# Designing a minibinder for a Rho-GAP domain

A surface that mixes charged, polar and nonpolar groups poses a chemical problem: a binder must cover the greasy parts while replacing the hydrogen bonds that the polar parts make with water. The site considered here, on a Rho-GAP domain-containing protein from jawed vertebrates (Gnathostomata), spreads such a mixture across helices and loops. Every structure below, and every gain, loss or lack of change in binding, is computed rather than measured.

Target sequence: MGTILQLVQVPLDDAGEMPLQVPKEIWLLVDHLFKHACHQEDLFQTPGMQDELQQIIDCLDTSIPETIPGSNHSVAEALLIFLEALPEPVICYEMYQRCLDWSHDSRLCRQVISQLPRCHRSVFRYLMSFLRELLKYSDDNNVTATMIATLFTSLLLRPPPNLLAKQTQQDRQRAINFLYGFLLAGDEE

Starting binder, 63 residues: NPRERAIVARGRRFIAEARSPRYKRLAQHQIDAIERASPSHLRHLLDTFEALLDEYEEEERAA

In silico complex, binder last:
Amino acid sequence: MGTILQLVQVPLDDAGEMPLQVPKEIWLLVDHLFKHACHQEDLFQTPGMQDELQQIIDCLDTSIPETIPGSNHSVAEALLIFLEALPEPVICYEMYQRCLDWSHDSRLCRQVISQLPRCHRSVFRYLMSFLRELLKYSDDNNVTATMIATLFTSLLLRPPPNLLAKQTQQDRQRAINFLYGFLLAGDEE
Amino acid sequence: NPRERAIVARGRRFIAEARSPRYKRLAQHQIDAIERASPSHLRHLLDTFEALLDEYEEEERAA
Repeated sequence: MGTILQLVQVPLDDAGEMPLQVPKEIWLLVDHLFKHACHQEDLFQTPGMQDELQQIIDCLDTSIPETIPGSNHSVAEALLIFLEALPEPVICYEMYQRCLDWSHDSRLCRQVISQLPRCHRSVFRYLMSFLRELLKYSDDNNVTATMIATLFTSLLLRPPPNLLAKQTQQDRQRAINFLYGFLLAGDEE
Repeated sequence: NPRERAIVARGRRFIAEARSPRYKRLAQHQIDAIERASPSHLRHLLDTFEALLDEYEEEERAA
């Protein structure tokens, strides 16, 4: 799949000078969820509707929406589909082993993120900002940090193809722990 | 598709054994979506449901 994405600038830190550079589709989907879905019961656990998913995909490809169509569940599923479809994961394949090796130390984990290319780092920070906000409302939405870490690790931190067949359960748990630490940190930007 | 059959069977067994009506309902919704999925969405839905089952099964054991 071609990977030249249209990027938009997202200001997450008014005091900082560097806006986040995220793909338009990620911005549109995440912004919608951030504004409308933090109180949605069972978000990311309820499948979207097929016709709504198609409408959302069409909206992202060819229009400038004022709002994204469909239920919050369909928008959430579209985000997962988009992340899965990326030819390289948000955390680049070359960083995979380092994430596993350093998953026990939050400072080393932050160092991995600092070493990502700017666009990848921007997407990671933007997603974490949204997911941490979602977790503030877990009593309403039934989303937990462990569920999010398990669900999103396979999307954001994929084993390189040459390592996929060799992935152990310990490797998978270390990858989940890497992401879990960012979900609980609260001071990431 | 053998992977689809395996994951759906795992989900049906989870539904039969689980205590939480909420987890049963959520798992059933995922199975329904998988069984209606177009080929282009099937892999995504299977990946998602597998991750959710990992969590739901662990939560049911801990309860």

The binder meets the target with its second and third helices. Helix 2 lies along the target loop carrying Asp42, Gln45 and Pro47, while helix 3 reaches the target's helical stretches from Glu77 to Glu84 and from Thr146 to Leu151. Each trial makes a substitution in the reference, meaning the best design so far, and is judged against it. The starting binder is the first reference.

Trial 1. With phenylalanine in place of Leu26, on helix 2, the design is predicted to bind much more weakly. The leucine rests against the target's Asp42 and Gln45. The variant has no reliably predicted placement, so its contacts are unknown, but a broad, rigid ring may fit poorly against this loop. Leucine stays.

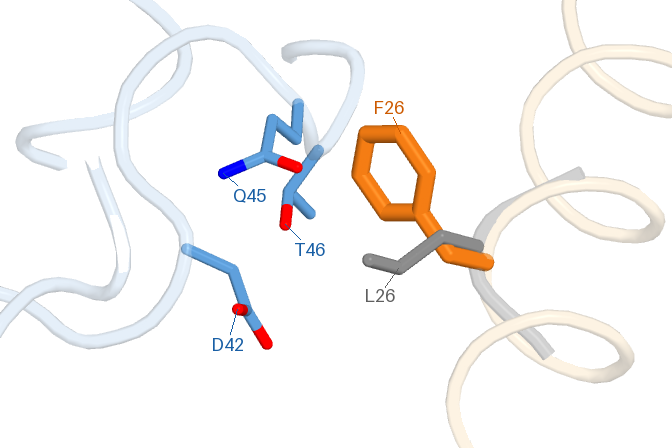
Phenylalanine (orange) in place of Leu26 (gray), overlaid on the reference pose, with target Asp42, Gln45 and Thr46 (blue). Only one of the repeated predictions is pictured each time, with dashes for its possible hydrogen bonds; the description keeps to bonds found in a majority of the models.

Trial 2. Valine in place of Leu45, on helix 3, leaves predicted binding about the same. Either side chain only grazes the target's Glu77, which probably explains why shortening it matters little. Elsewhere, binder Arg22 gains a hydrogen bond to the backbone of target Asn142, and binder Thr48 loses contact with target Leu151. The substitution is not kept.

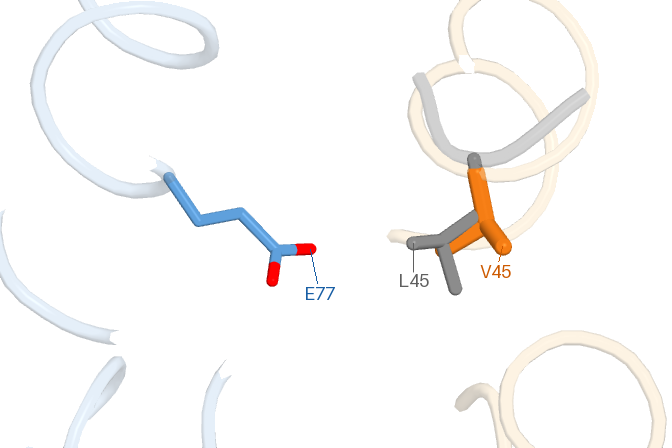
Valine in place of Leu45, with the target's Glu77.

Trial 3. Tryptophan in place of Arg22, on helix 2, gives a design predicted to bind far more weakly. On the target, the arginine forms a salt bridge with Asp42, hydrogen-bonds to Gln45 and lies against Asn142. No dependable pose emerges with tryptophan. Its bulky, neutral ring cannot form a salt bridge, a likely part of the cost, and arginine is retained.

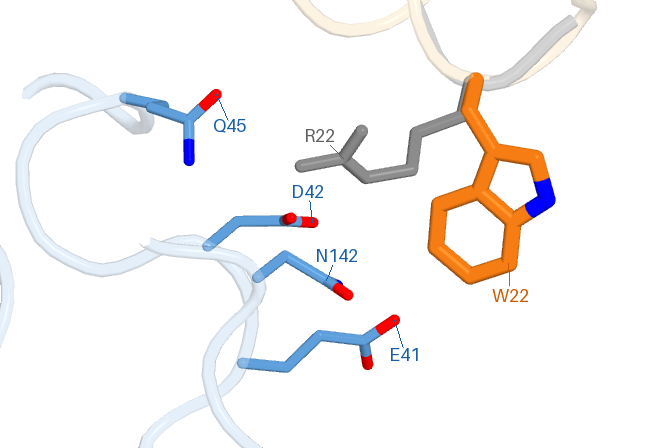
Tryptophan in place of Arg22, overlaid on the reference pose, with target Glu41, Asp42, Gln45 and Asn142.

Trial 4. The design with methionine in place of Ala33, on helix 2, is predicted to bind much more weakly. Alanine's methyl group sits against the ring of target Pro47, whereas the variant cannot be placed with confidence. The helix may approach the proline too closely to admit a long side chain. The reference keeps alanine.

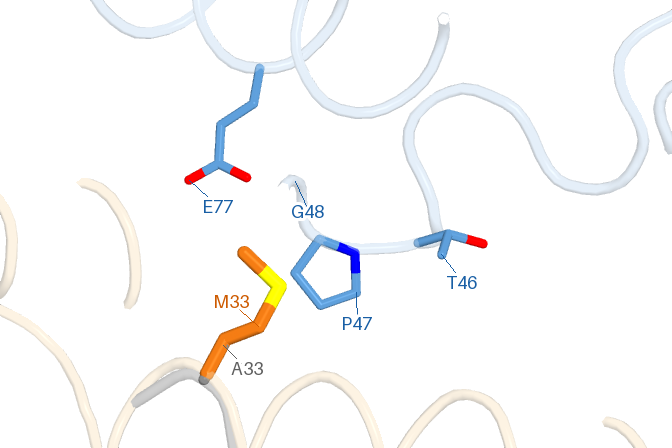
Methionine in place of Ala33, overlaid on the reference pose, with target Thr46, Pro47, Gly48 and Glu77.

Trial 5. With tyrosine in place of Asp47, on helix 3, the binder is predicted to bind far more weakly. The aspartate lies near target Glu84, another negative charge. Tyrosine removes that pairing, contacts target Leu151 and Ser154, and hydrogen-bonds to the serine and to the leucine's backbone. These seemingly favorable contacts do not explain the result, a reminder that a richer-looking interface need not be a better one. Aspartate stays.

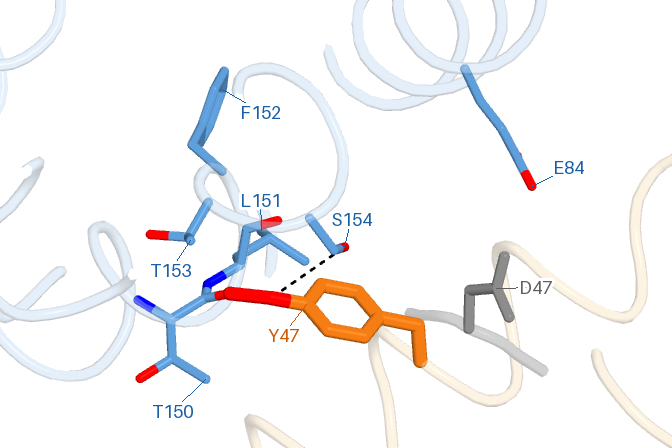
Tyrosine in place of Asp47, with target Glu84 and the stretch from Thr150 to Ser154.

Trial 6. Predicted binding is essentially unchanged by asparagine in place of Asp54, on helix 3. The aspartate forms a salt bridge with target Arg172, while the neutral amide finds no lasting partner; binder Glu55 also stops resting against target Thr150. The bridge appears to contribute little, perhaps because water solvates the separated charges about as well. The reference is unchanged.

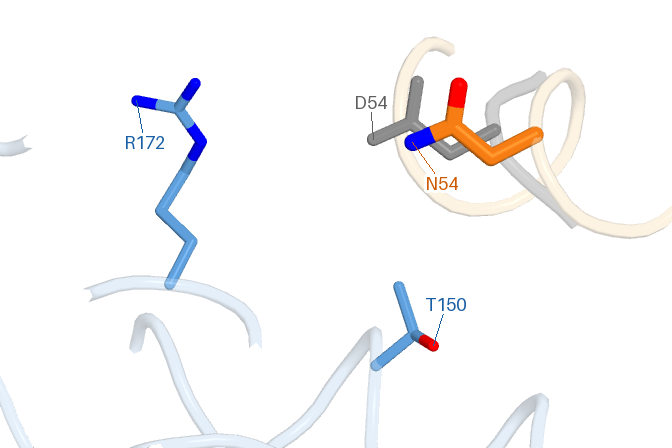
Asparagine in place of Asp54, with target Thr150 and Arg172.

Trial 7. With glutamine in place of Glu55, on helix 3, the design is predicted to bind about as tightly as the reference. Both side chains hydrogen-bond to target Thr146 and Thr150 and lie against those residues and Met147. An amide of similar shape reproduces the acid's contacts, suggesting that negative charge is unnecessary here. The substitution is not carried forward.

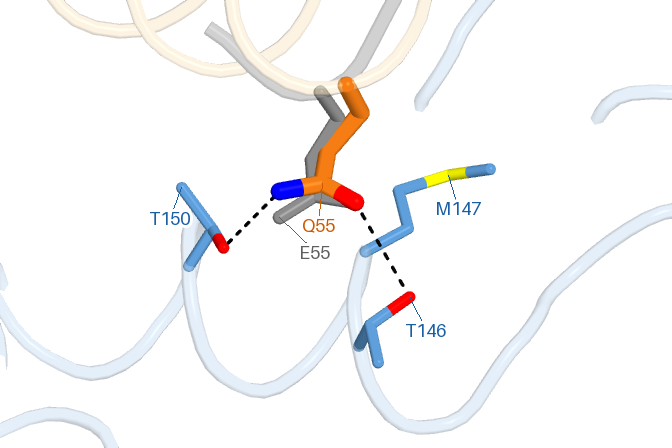
Glutamine in place of Glu55, with target Thr146, Met147 and Thr150.

Trial 8. Leucine in place of Gln30, on helix 2, yields a variant predicted to bind much more weakly. The glutamine hydrogen-bonds to the backbone of target Gln45 and leans on target Pro47. The variant has no trustworthy pose, but leucine's side chain cannot make that hydrogen bond, so a polar tip is plausibly needed. The variant is set aside.

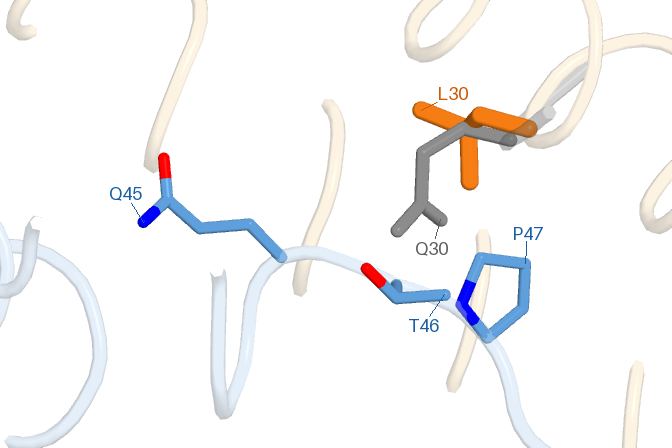
Leucine in place of Gln30, overlaid on the reference pose, with target Gln45, Thr46 and Pro47.

Trial 9. A binder with tyrosine in place of Arg22 is predicted to bind far more weakly. Its position on the target is uncertain, leaving no new contacts to compare. Tyrosine's hydroxyl can form hydrogen bonds, but that apparently cannot make up for arginine's charged pairing with target Asp42. Arginine remains.

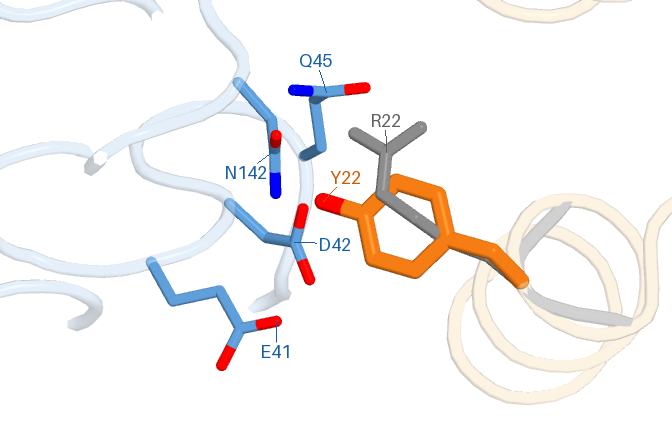
Tyrosine in place of Arg22, overlaid on the reference pose, with target Glu41, Asp42, Gln45 and Asn142.

Trial 10. With phenylalanine in place of Arg22, the design is predicted to bind much more weakly. Again no convincing pose is found, and the ring offers neither a charge for target Asp42 nor a hydrogen-bonding group for target Gln45. All three aromatic replacements fare alike, suggesting that this polar patch is ill suited to large neutral rings. The reference stands.

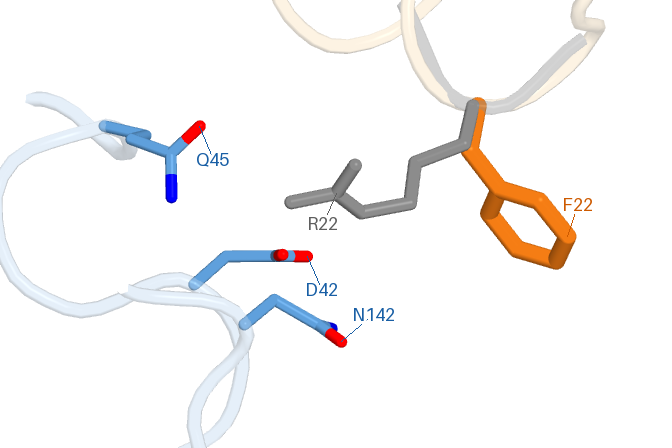
Phenylalanine in place of Arg22, overlaid on the reference pose, with target Asp42, Gln45 and Asn142.

Trial 11. Glutamine in place of Tyr56, on helix 3, produces a design predicted to bind far more weakly. The tyrosine hydrogen-bonds to target Gln45, whereas the new glutamine makes no persistent contact with the target. Both can form hydrogen bonds, so the difference may lie in the reach and rigidity with which the ring presents its hydroxyl. Tyrosine is retained.

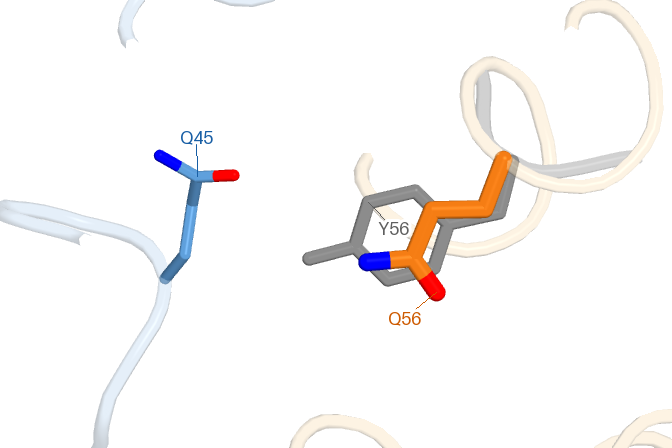
Glutamine in place of Tyr56, with the target's Gln45.

Trial 12. With histidine in place of Leu26, the binder is predicted to bind much more weakly. Leucine's packing against target Asp42 and Gln45 gives way to a hydrogen bond with that glutamine and contact with target Asn142. The binder also adopts a different pose, suggesting that the polar ring is not easily accommodated in the original arrangement. The substitution is dropped.

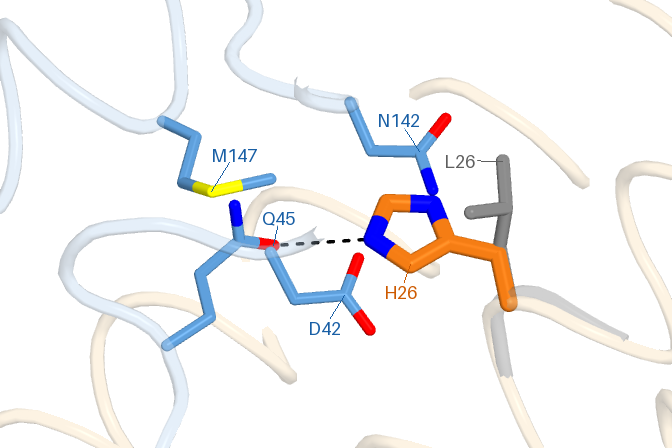
Histidine in place of Leu26, with the reference binder overlaid on the variant's pose beside target Asp42, Gln45, Asn142 and Met147.

Trial 13. The variant with lysine in place of Arg22 is predicted to bind far more weakly. On the target, lysine keeps the Asp42 salt bridge and the Asn142 contact and adds a bridge to Glu41, but lacks the hydrogen bond to Gln45. Binder Ser38 gains a hydrogen bond to target Gln50, binder Tyr56 settles against target Gln45, and binder Thr48 leaves target Leu151. Positive charge alone seems insufficient. Arginine's longer reach and flat guanidinium group may matter, though the contacts do not settle why. Arginine stays.

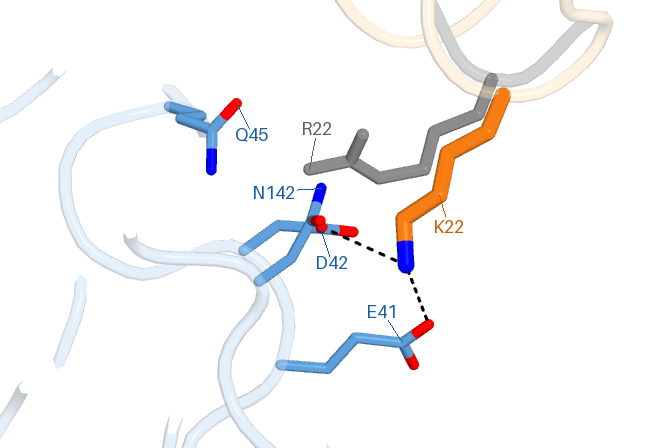
Lysine in place of Arg22, with target Glu41, Asp42, Gln45 and Asn142.

Trial 14. Glutamate in place of Asp54 makes no appreciable difference to predicted binding. The longer acid preserves the salt bridge with target Arg172. Taken with the asparagine variant, this suggests a position tolerant of modest changes in length or charge. The reference keeps aspartate.

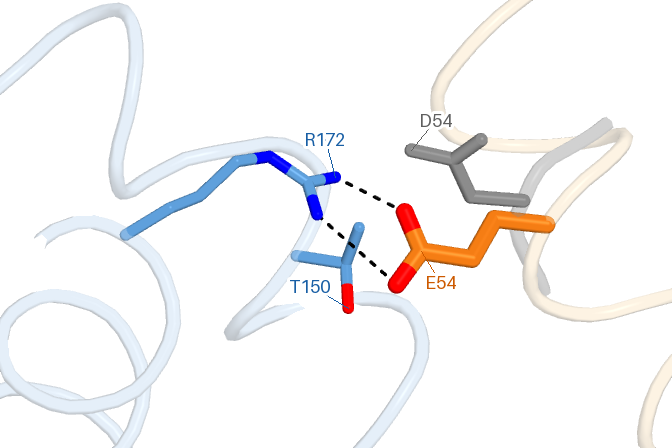
Glutamate in place of Asp54, with target Thr150 and Arg172.

Trial 15. With lysine in place of Leu26, the design is predicted to bind much more weakly. Lysine trades leucine's packing for a salt bridge with target Asp42 and a hydrogen bond to target Gln45, while binder Ser38 and His41 pick up contacts with target Gln50. However, binder Tyr56 loses its hydrogen bond to target Gln45, and binder Arg22 and Glu55 no longer rest against target Asn142 and Thr150, respectively. Together with phenylalanine and histidine, this points to a need for leucine's compact, aliphatic shape. Leucine remains.

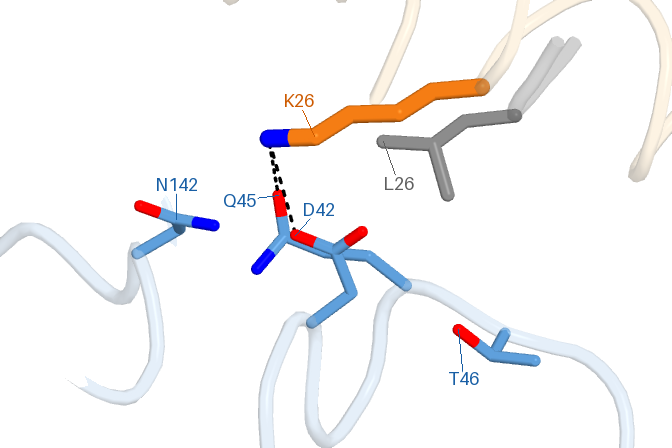
Lysine in place of Leu26, with target Asp42, Gln45, Thr46 and Asn142.

Trial 16. Arginine in place of Gln30 gives a design predicted to bind more tightly. It preserves glutamine's hydrogen bond to the backbone of target Gln45 and its contact with target Pro47, and adds a salt bridge with target Glu77. Unlike leucine, arginine keeps a hydrogen-bond donor here while extending a positive charge toward an acid, which probably explains the gain. Binder Ser38 also hydrogen-bonds to target Gln50, but both lysine variants show that bond too, so it is no guarantee of improvement. This design becomes the reference.

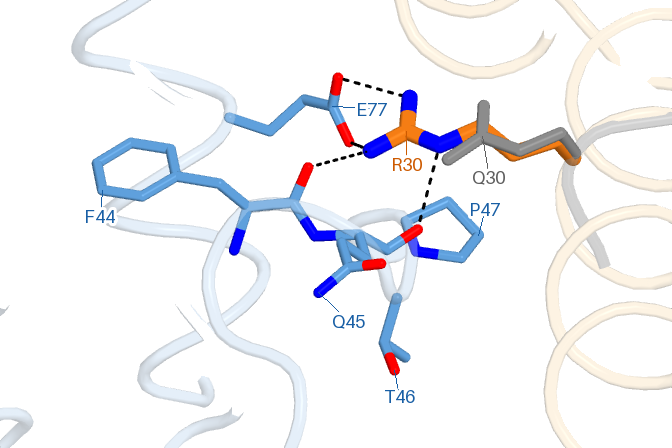
Arginine in place of Gln30, with target Phe44, Gln45, Thr46, Pro47 and Glu77.

Trial 17. With tyrosine in place of Glu55, the binder is predicted to bind more tightly than the reference carrying Arg30. On the target, hydrogen bonds to Thr146 and Thr150 give way to one with Thr144, while packing against Thr146, Met147 and Thr150 persists. Binder Asp47 now touches target Glu84, binder Arg22 loses its hydrogen bond to target Gln45, and binder Thr48 and Ala51 lose contact with target Leu151 and Thr150, respectively. Since removing the charge with glutamine changes little, the benefit plausibly comes from the ring covering this threonine and methionine surface, or from the hydroxyl's reach. The substitution is kept.

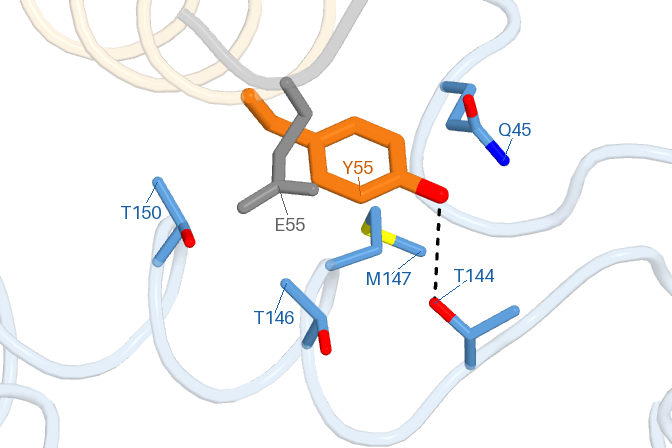
Tyrosine in place of Glu55, with target Gln45, Thr144, Thr146, Met147 and Thr150.

The best design overall has arginine in place of Gln30 and tyrosine in place of Glu55. It is predicted to bind far more tightly than the starting binder, and its interface is modelled with confidence.

Final sequence: NPRERAIVARGRRFIAEARSPRYKRLAQHRIDAIERASPSHLRHLLDTFEALLDYYEEEERAA

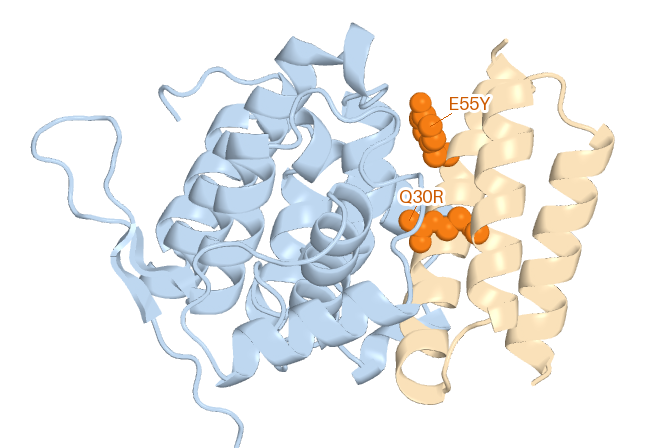
The whole final complex, with the target pale blue, the binder pale orange and the side chains of binder Arg30 and Tyr55 as orange spheres.

On helix 2, the predictions favor a close match to the target loop from Asp42 to Pro47. They favor arginine at binder position 22, paired with target Asp42, and leucine at 26, resting against target Asp42 and Gln45. Binder His29 and a small side chain at 33 lie against target Pro47. Position 30 does best with a long, positive hydrogen-bond donor: in the final model, its arginine joins the backbone of target Phe44 and Gln45 to target Glu77.

On helix 3, the predictions favor tyrosines at binder positions 55 and 56, the first covering target Thr146, Met147 and Thr150 and reaching Thr144, the second hydrogen-bonding to target Gln45. Binder positions 45 and 54 tolerate the conservative changes tried. Binder His44 contacts target Glu77, Leu80, Ile81 and Glu84, but its importance is untested.

The predictions disfavor aromatic rings or lysine at binder position 22; phenylalanine, histidine or lysine at 26; leucine at 30; methionine at 33; tyrosine at 47; and glutamine at 56. Overall, they favor substitutions that preserve a position's packing and hydrogen-bonding ability while reaching a further partner on the target.